# Designing a minibinder against a MarR-family regulator

The target is a MarR-family DNA-binding transcriptional regulator from Fulvimarina manganoxydans, possibly just one domain of it.

Target sequence: MDILSERSIAFLLFEANQLLESSFMRRFGEEKLSFLQIRIIGRLYIYEGCSQRDLGKAMNLDAMVVSRQVDRLVELDLLERRMSETDRRARRLYLTNRAIALRDDLYKKSMDVMEMALKSAAEDDIQRFKAVLVSFVDNLKQDQFDRETERDRF

Its site spans helical residues Y45, I46, Y47, R103 and Y107, loop residues E48, G49, E85 and T86, and strand residues R82, R92, Y94 and L95.

Starting 82-residue binder: MTKAEKIKKAEEFVEELKKKYPQFDDEEFEALRSVFYVFVERSDEMTLEEQKAEFRWRMKFFPDFFPATKEEVEKKLEELEG

Predicted starting complex, target first:
Amino acid sequence: MDILSERSIAFLLFEANQLLESSFMRRFGEEKLSFLQIRIIGRLYIYEGCSQRDLGKAMNLDAMVVSRQVDRLVELDLLERRMSETDRRARRLYLTNRAIALRDDLYKKSMDVMEMALKSAAEDDIQRFKAVLVSFVDNLKQDQFDRETERDRF
Amino acid sequence: MTKAEKIKKAEEFVEELKKKYPQFDDEEFEALRSVFYVFVERSDEMTLEEQKAEFRWRMKFFPDFFPATKEEVEKKLEELEG
Repeated sequence: MDILSERSIAFLLFEANQLLESSFMRRFGEEKLSFLQIRIIGRLYIYEGCSQRDLGKAMNLDAMVVSRQVDRLVELDLLERRMSETDRRARRLYLTNRAIALRDDLYKKSMDVMEMALKSAAEDDIQRFKAVLVSFVDNLKQDQFDRETERDRF
Repeated sequence: MTKAEKIKKAEEFVEELKKKYPQFDDEEFEALRSVFYVFVERSDEMTLEEQKAEFRWRMKFFPDFFPATKEEVEKKLEELEG
């Protein structure tokens, strides 16, 4: 595929991501959170209890960036750090009651964006699109793992 | 049971589910472990019914991430509480 074409899959994915981010942020403007902070909270709705180190690896963020963002979210009463029962050096991340209270609103706003974006698509087309995206993401994760493993051998 | 013992039993349960549902990958089982980590971590702060409601919320909004039925998970939460 030619990624320089406006109709290429790669170009469309870059544009779709930018438009999704801006549409989402317009709906969350009153929360006074950055997009990165929203992404961290969103990940923790699924992976609450993960270590701070693993959060950084999963999101491709260096340790100082993660630490500053988590510090800020703790100051906003949206996250807590707790020491792991099984690894005393691990800091594990938990959502506060305030962050949990936001999740229905965040979910609804996310669904409103996705419903608008997909309004003209048939359900069968949406399911096929999702299957392709899952495969696409899995292949890129595997490629990144393979390249990092090869570099670590040196 | 201590918190460490509950975590051990939850981990054993997840390993059993990996055998039952081999079509899922590490990310989905990690999401399932998160349910149990939260349950154990907050057992002094939340009732069993609040923890079941928490899991039902996760299933409602992230249904593709949980390689177990609602019944399987809630039964395990009951066992870990009692």

Every structure and outcome here is computed, not measured. Each mutant is made from the best design so far and compared with it. Mutations are always in the binder, and target residues are marked as such.

## Helix 3 and its neighbours

Problem: What is the predicted net effect on binding of E54→T, K60→R, F62→L and D64→N?

Solution: A large loss, with no reliable pose. E54 and D64 give up the charges that pair with target R103 and K130, and loop residue F62 trades the ring resting on target Y45 and I46 for a smaller group. No mutation can be blamed individually.

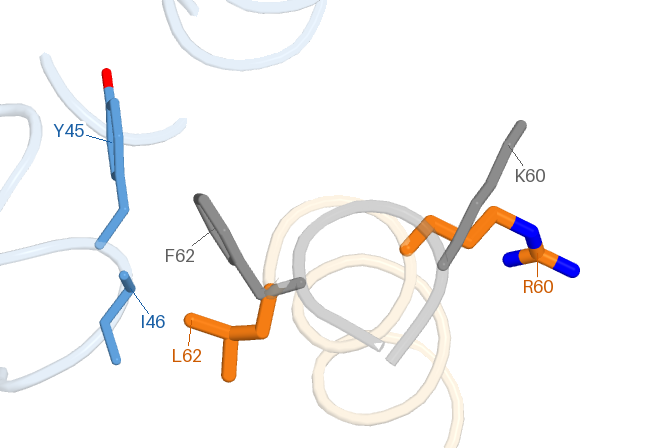
F62→L and K60→R overlaid on the earlier pose near target Y45 and I46, with old side chains gray, new ones orange and target residues blue. Throughout, dashed lines are the polar contacts of just the one model drawn; some don't hold up in repeat predictions, and the text doesn't count them.

Problem: Are E41→Q, W57→L, R58→Q and F62→M together favourable or unfavourable for predicted binding?

Solution: Strongly unfavourable, and the mutant cannot be placed confidently. Glutamines cannot reproduce the salt bridges from E41 to target R82 and from R58 to target E48. Losing the W57 and F62 rings may also weaken packing around target Y45.

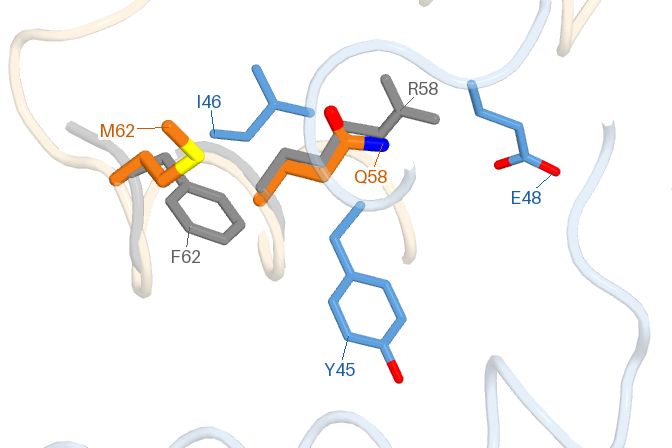
R58→Q and F62→M overlaid on the earlier pose near target Y45, I46 and E48.

## Helix 2 and the target's strands

Problem: Is any binding benefit expected from D25→S, Y37→E, V38→S and T69→V?

Solution: Yes, a large predicted benefit, and all four carry forward. In helix 2, Y37 only grazes target Y94, whereas E37 hydrogen-bonds to it, forms a salt bridge with target R92 and packs against target G49. S25 removes a negative charge near target D138. S38 keeps valine's contact with target E48, and V69 makes no lasting contact. The gain belongs to the group, and comes despite W57 and D64 losing their bonds to target D104 and K130.

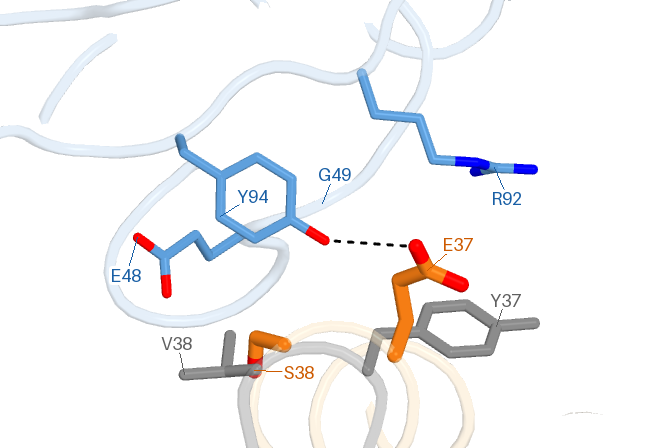
Y37→E and V38→S beside target E48, G49, R92 and Y94.

Problem: How does E37→R change predicted binding overall?

Solution: It brings a large loss. Arginine still lies against target G49 and R92, but the salt bridge becomes a meeting of positive charges, and the hydrogen bond to target Y94 disappears. This lone mutation suggests that charge matters here.

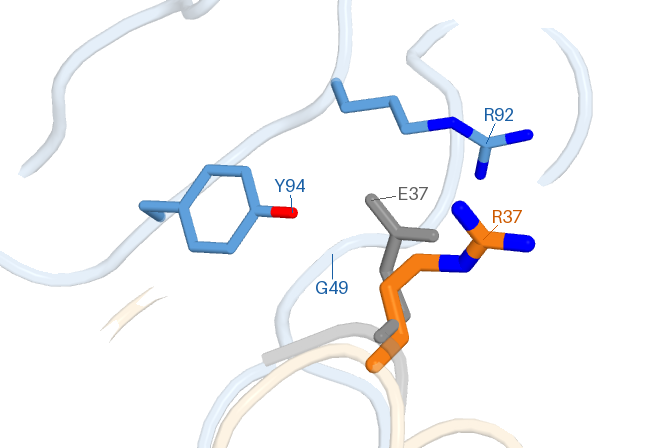
E37→R beside target G49, R92 and Y94.

Problem: Do A4→Q, R42→K, E54→K and F62→L favour or disfavour modelled binding?

Solution: They disfavour it. K42 preserves arginine's salt bridge to target E48 and hydrogen bond to the target L95 backbone. Q4, in helix 1, hydrogen-bonds to the target E85 backbone, and L62 only brushes target I46, as F62 does. K54 leaves target R103 for target E48; that lost pairing may contribute, but is not tested alone.

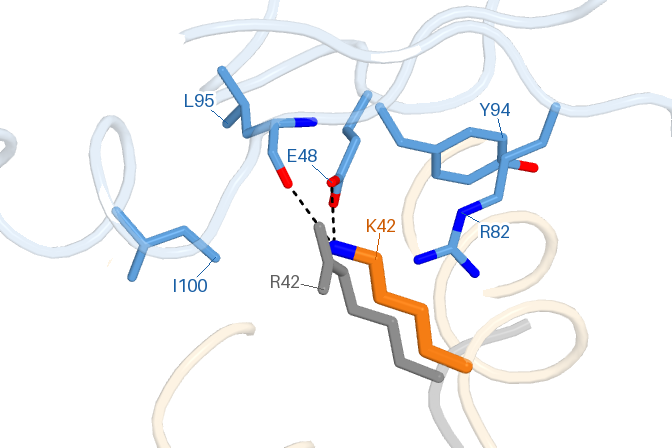
R42→K among target E48, R82, Y94 and L95.

## Helix 2 along the target's loop and strands

Problem: Does S34→E offer any predicted binding benefit?

Solution: None. It is a major liability, leaving no dependable pose. S34 hydrogen-bonds to the backbone of target I46 and E48 while touching target Y47. Glutamate is probably too long for this spot, and cannot donate a hydrogen bond as serine does.

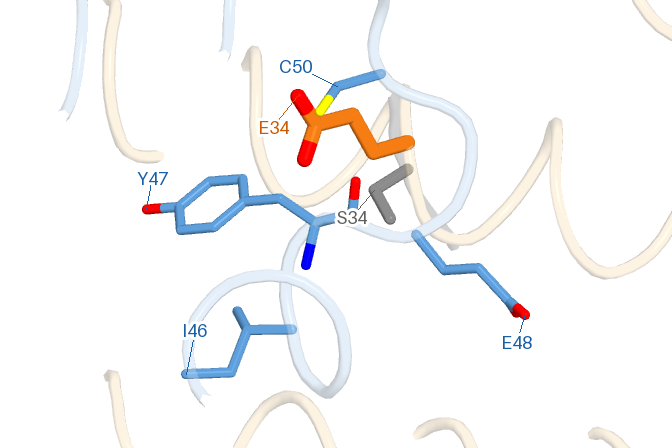
S34→E overlaid on the earlier pose near target I46, Y47 and E48.

Problem: What net change in binding is computed for S34→N, T47→D, A53→E and F61→Y?

Solution: A large loss. N34 still touches target Y47 but lacks serine's backbone hydrogen bonds. Y61 keeps the packing on target I46 and Y107, while binder positions 47 and 53 make no steady contact before or after. Position 34 is the likeliest cause, though not isolated.

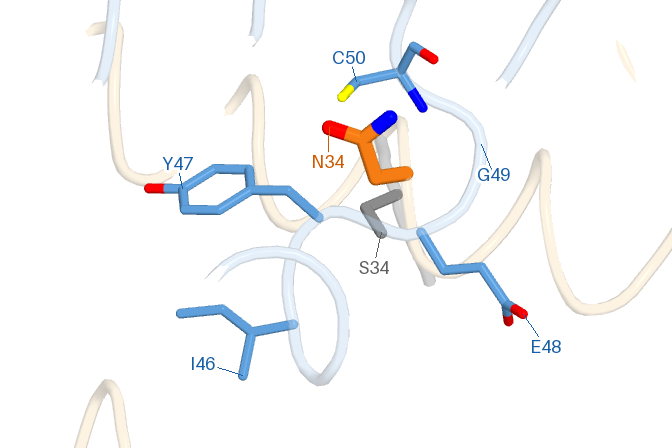
S34→N beside target I46, Y47 and E48.

Problem: Is E41→R favourable or unfavourable in the binding prediction?

Solution: Very unfavourable, with no trustworthy pose. E41 packs against target R82 and Y94 and forms a salt bridge with the former. Reversing its charge probably creates repulsion there, outweighing any relief from removing an acid near target E85.

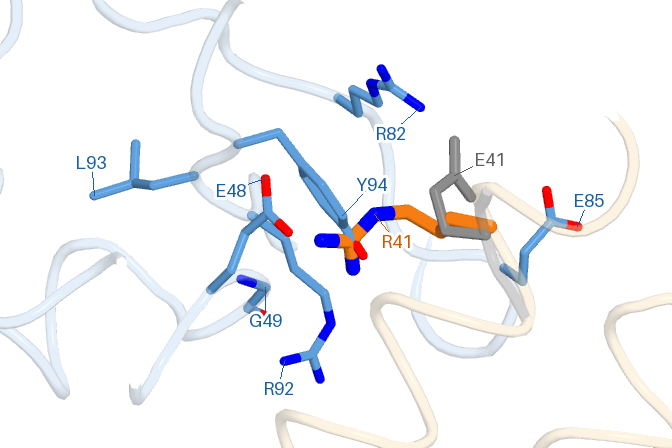
E41→R overlaid on the earlier pose near target R82, E85 and Y94.

Problem: Is there a modelled binding benefit from S34→T, E37→V, E41→F and R42→A?

Solution: No, they are a heavy liability, and placement becomes uncertain. Nonpolar side chains replace those forming salt bridges with target R92, R82 and E48. Threonine keeps a hydroxyl at position 34, but its own effect cannot be separated.

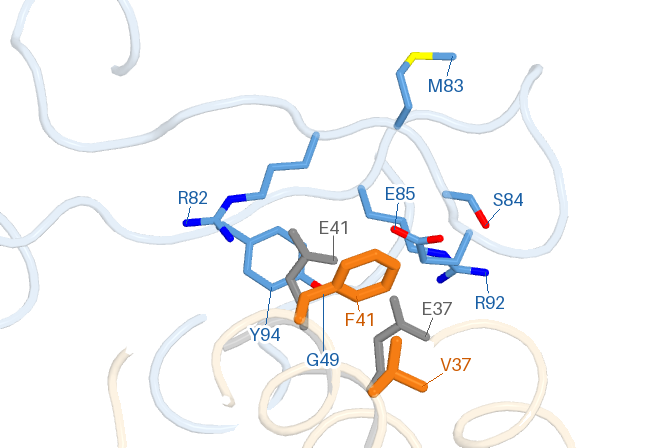
E41→F and E37→V overlaid on the earlier pose near target R82, R92 and Y94.

Problem: What is the expected net effect on binding of A4→L, E30→W, E45→D and F61→E?

Solution: A large loss, without a convincing pose. Bulkier groups may crowd target E85 at position 4 and target Y47 at position 30. D45 has less reach toward target R82, and E61 puts charge where a ring covers target I46 and Y107. Any of these could contribute.

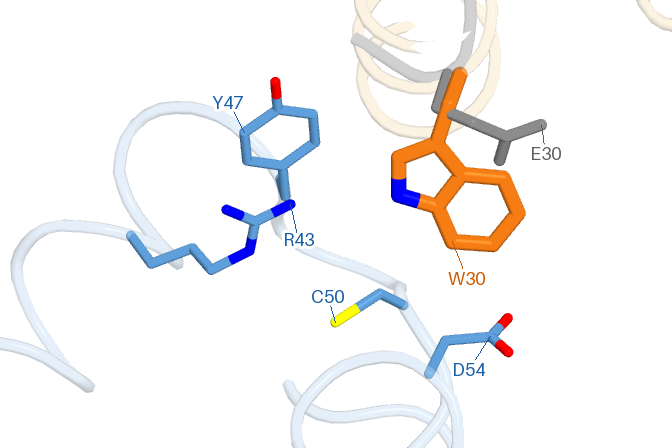
E30→W overlaid on the earlier pose near target R43 and Y47.

Problem: Does the binding prediction count S38→H as favourable or unfavourable?

Solution: Strongly unfavourable. Histidine keeps serine's contact with target E48 and adds a hydrogen bond, but E37 stops packing against target G49 and R92, and K3 leaves target E85. The larger ring may push neighbouring contacts apart.

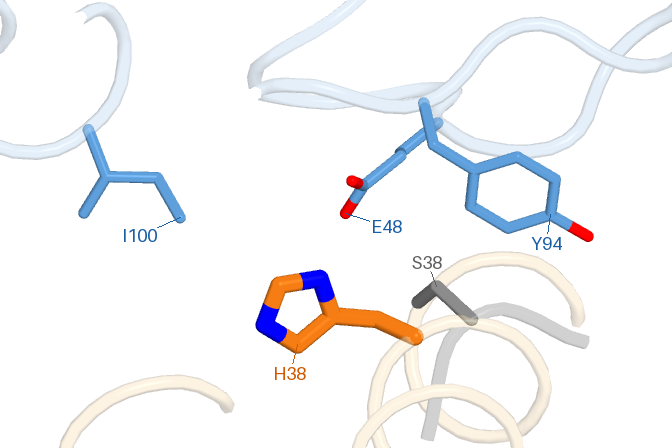
S38→H beside target E48, Y94 and I100.

Problem: Does predicted binding benefit from K3→H, S34→G, R42→G and F61→Y?

Solution: No, it suffers greatly, and no secure pose emerges. The glycines remove side chains that bond to target I46, E48 and L95, and may loosen helix 2. Changes at K3, against target E85, and F61, against target I46 and Y107, cannot be judged separately.

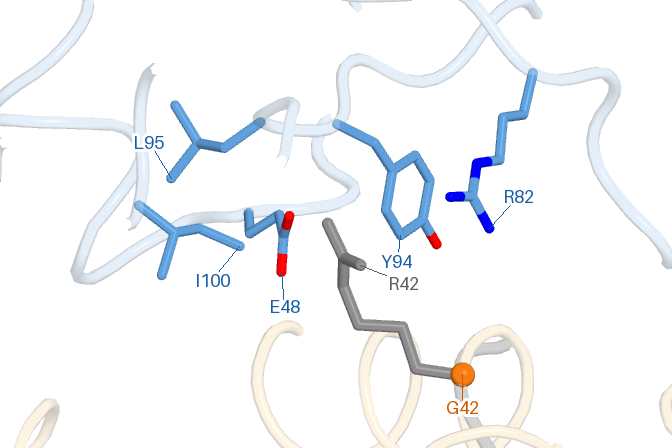
R42→G overlaid on the earlier pose near target E48, R82 and L95.

Problem: Where do E37→D, R42→K, E45→F and F61→E leave predicted binding?

Solution: At a large net loss, with the pose unresolved. D37 may fall short of target R92, F45 cannot form a salt bridge with target R82, and E61 again replaces a hydrophobic ring. K42 keeps its contacts in an earlier mutant, so it is a weaker suspect.

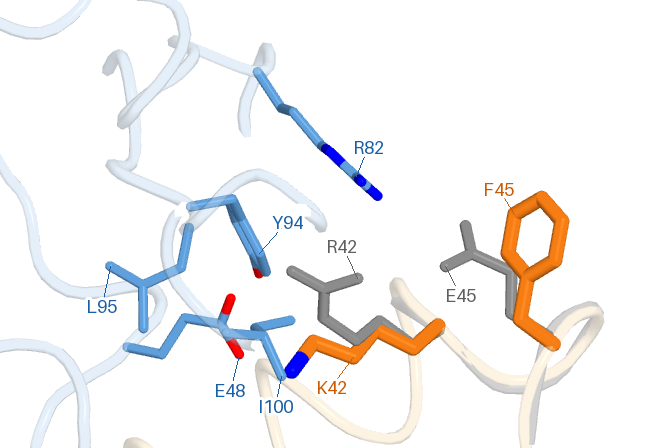
R42→K and E45→F overlaid on the earlier pose near target E48, R82 and Y94.

Problem: Is R42→Q expected to be favourable or unfavourable for binding?

Solution: Highly unfavourable, and the model finds no firm placement. Glutamine removes a positive charge near target R82, but forfeits the salt bridge to target E48 and may not reach the target L95 backbone. A long, positive side chain appears important.

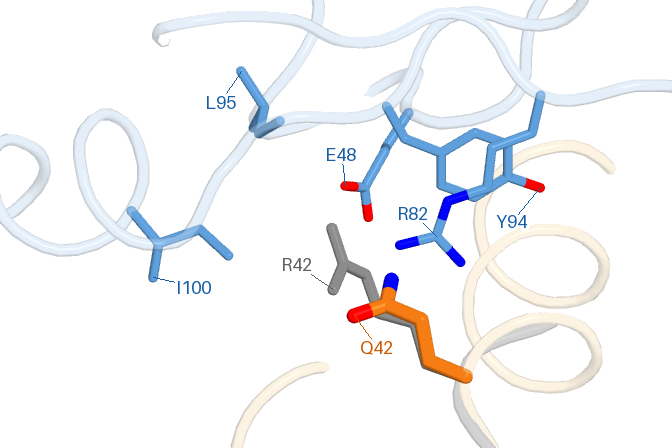
R42→Q overlaid on the earlier pose near target E48, R82 and L95.

## In and around the helix 2 face

Problem: Is any binding benefit computed for F39→A?

Solution: Yes, a predicted benefit, and A39 carries forward. Neither side chain at this helix 2 position steadily touches the target. Neighbouring S38 switches from packing against target E48 to hydrogen-bonding with it, while E37 loses its packing on target R92 but keeps the salt bridge. That hydrogen bond also appears in poorer mutants, so contacts alone do not explain the gain.

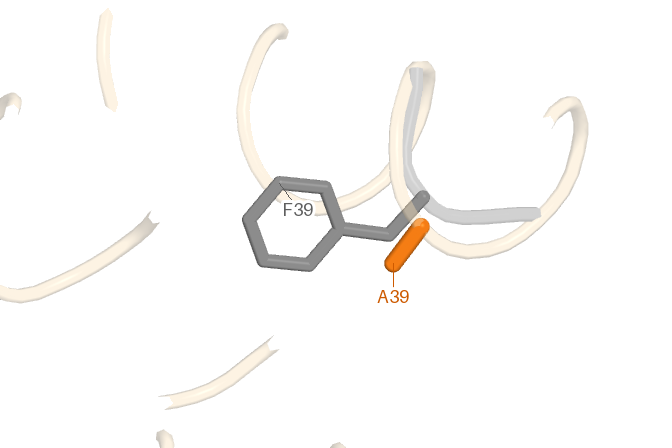
F39→A, with no target residue near enough to draw.

Problem: What net effect does A31→E have on modelled binding?

Solution: A large loss, leaving no credible pose. The methyl group of A31 sits against target Y47. Glutamate probably brings too much bulk and charge into that close contact.

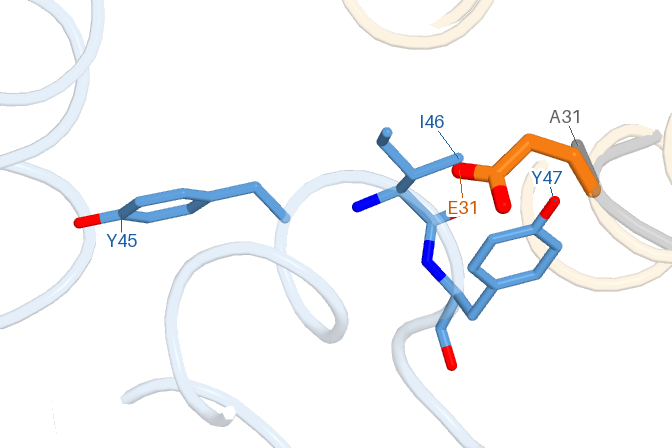
A31→E overlaid on the earlier pose near target Y45, I46 and Y47.

Problem: Are I7→L, E27→Y, E37→R and S38→V favourable or unfavourable for computed binding?

Solution: Unfavourable. R37 again sets a positive charge beside target R92, and V38 packs against target E48 without serine's hydrogen bond. L7 keeps target T86 but loses target E85. Y27 adds a hydrogen bond to target K141, which might partly explain why the loss is milder than for the earlier E37→R mutant.

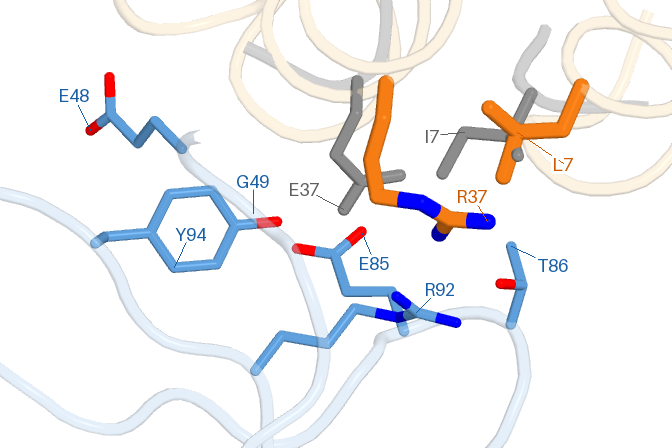
E37→R and I7→L near target E85, T86, R92 and Y94.

## What this target wants from a binder

The best design overall carries D25→S, Y37→E, V38→S, F39→A and T69→V. It is predicted to bind far better than the start, with a confidently modelled interface.

Final sequence: MTKAEKIKKAEEFVEELKKKYPQFSDEEFEALRSVFESAVERSDEMTLEEQKAEFRWRMKFFPDFFPAVKEEVEKKLEELEG

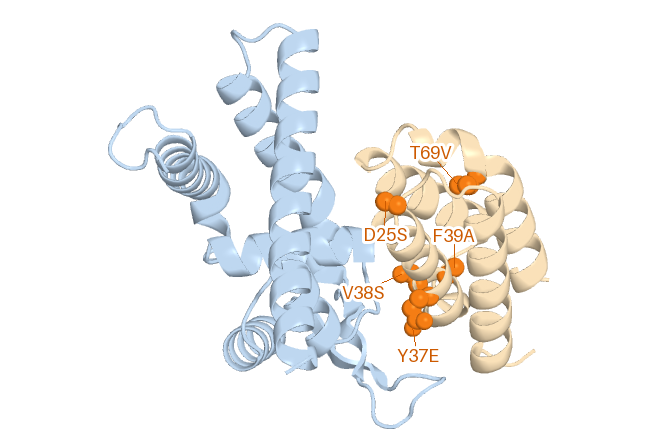
The final complex, target pale blue and binder pale orange, with side chains that differ from the start as orange spheres.

The predictions favour an interface carried by helix 2, with charges matched to the target: glutamate at 37 for target R92 and Y94, glutamate at 41 for target R82, and a long positive side chain at 42 for target E48. Between helix and target they favour small residues: alanine at 31 against target Y47, serine at 34 for the target's backbone, and serine at 38 beside target E48. Alanine is also preferred to phenylalanine at 39, away from the target.

Support comes from W57, F61 and F62 covering target Y45, I46 and Y107, from E45, E54 and R58 pairing with target R82, R103 and E48, and from helix 1 resting on target E85 and T86. These are changed only in groups, so their individual requirements are less certain.

The predictions argue against positive charge at 37 or 41, a neutral residue at 42, glutamate at 31 or 34, and a bulky ring at 38, even one that adds a hydrogen bond.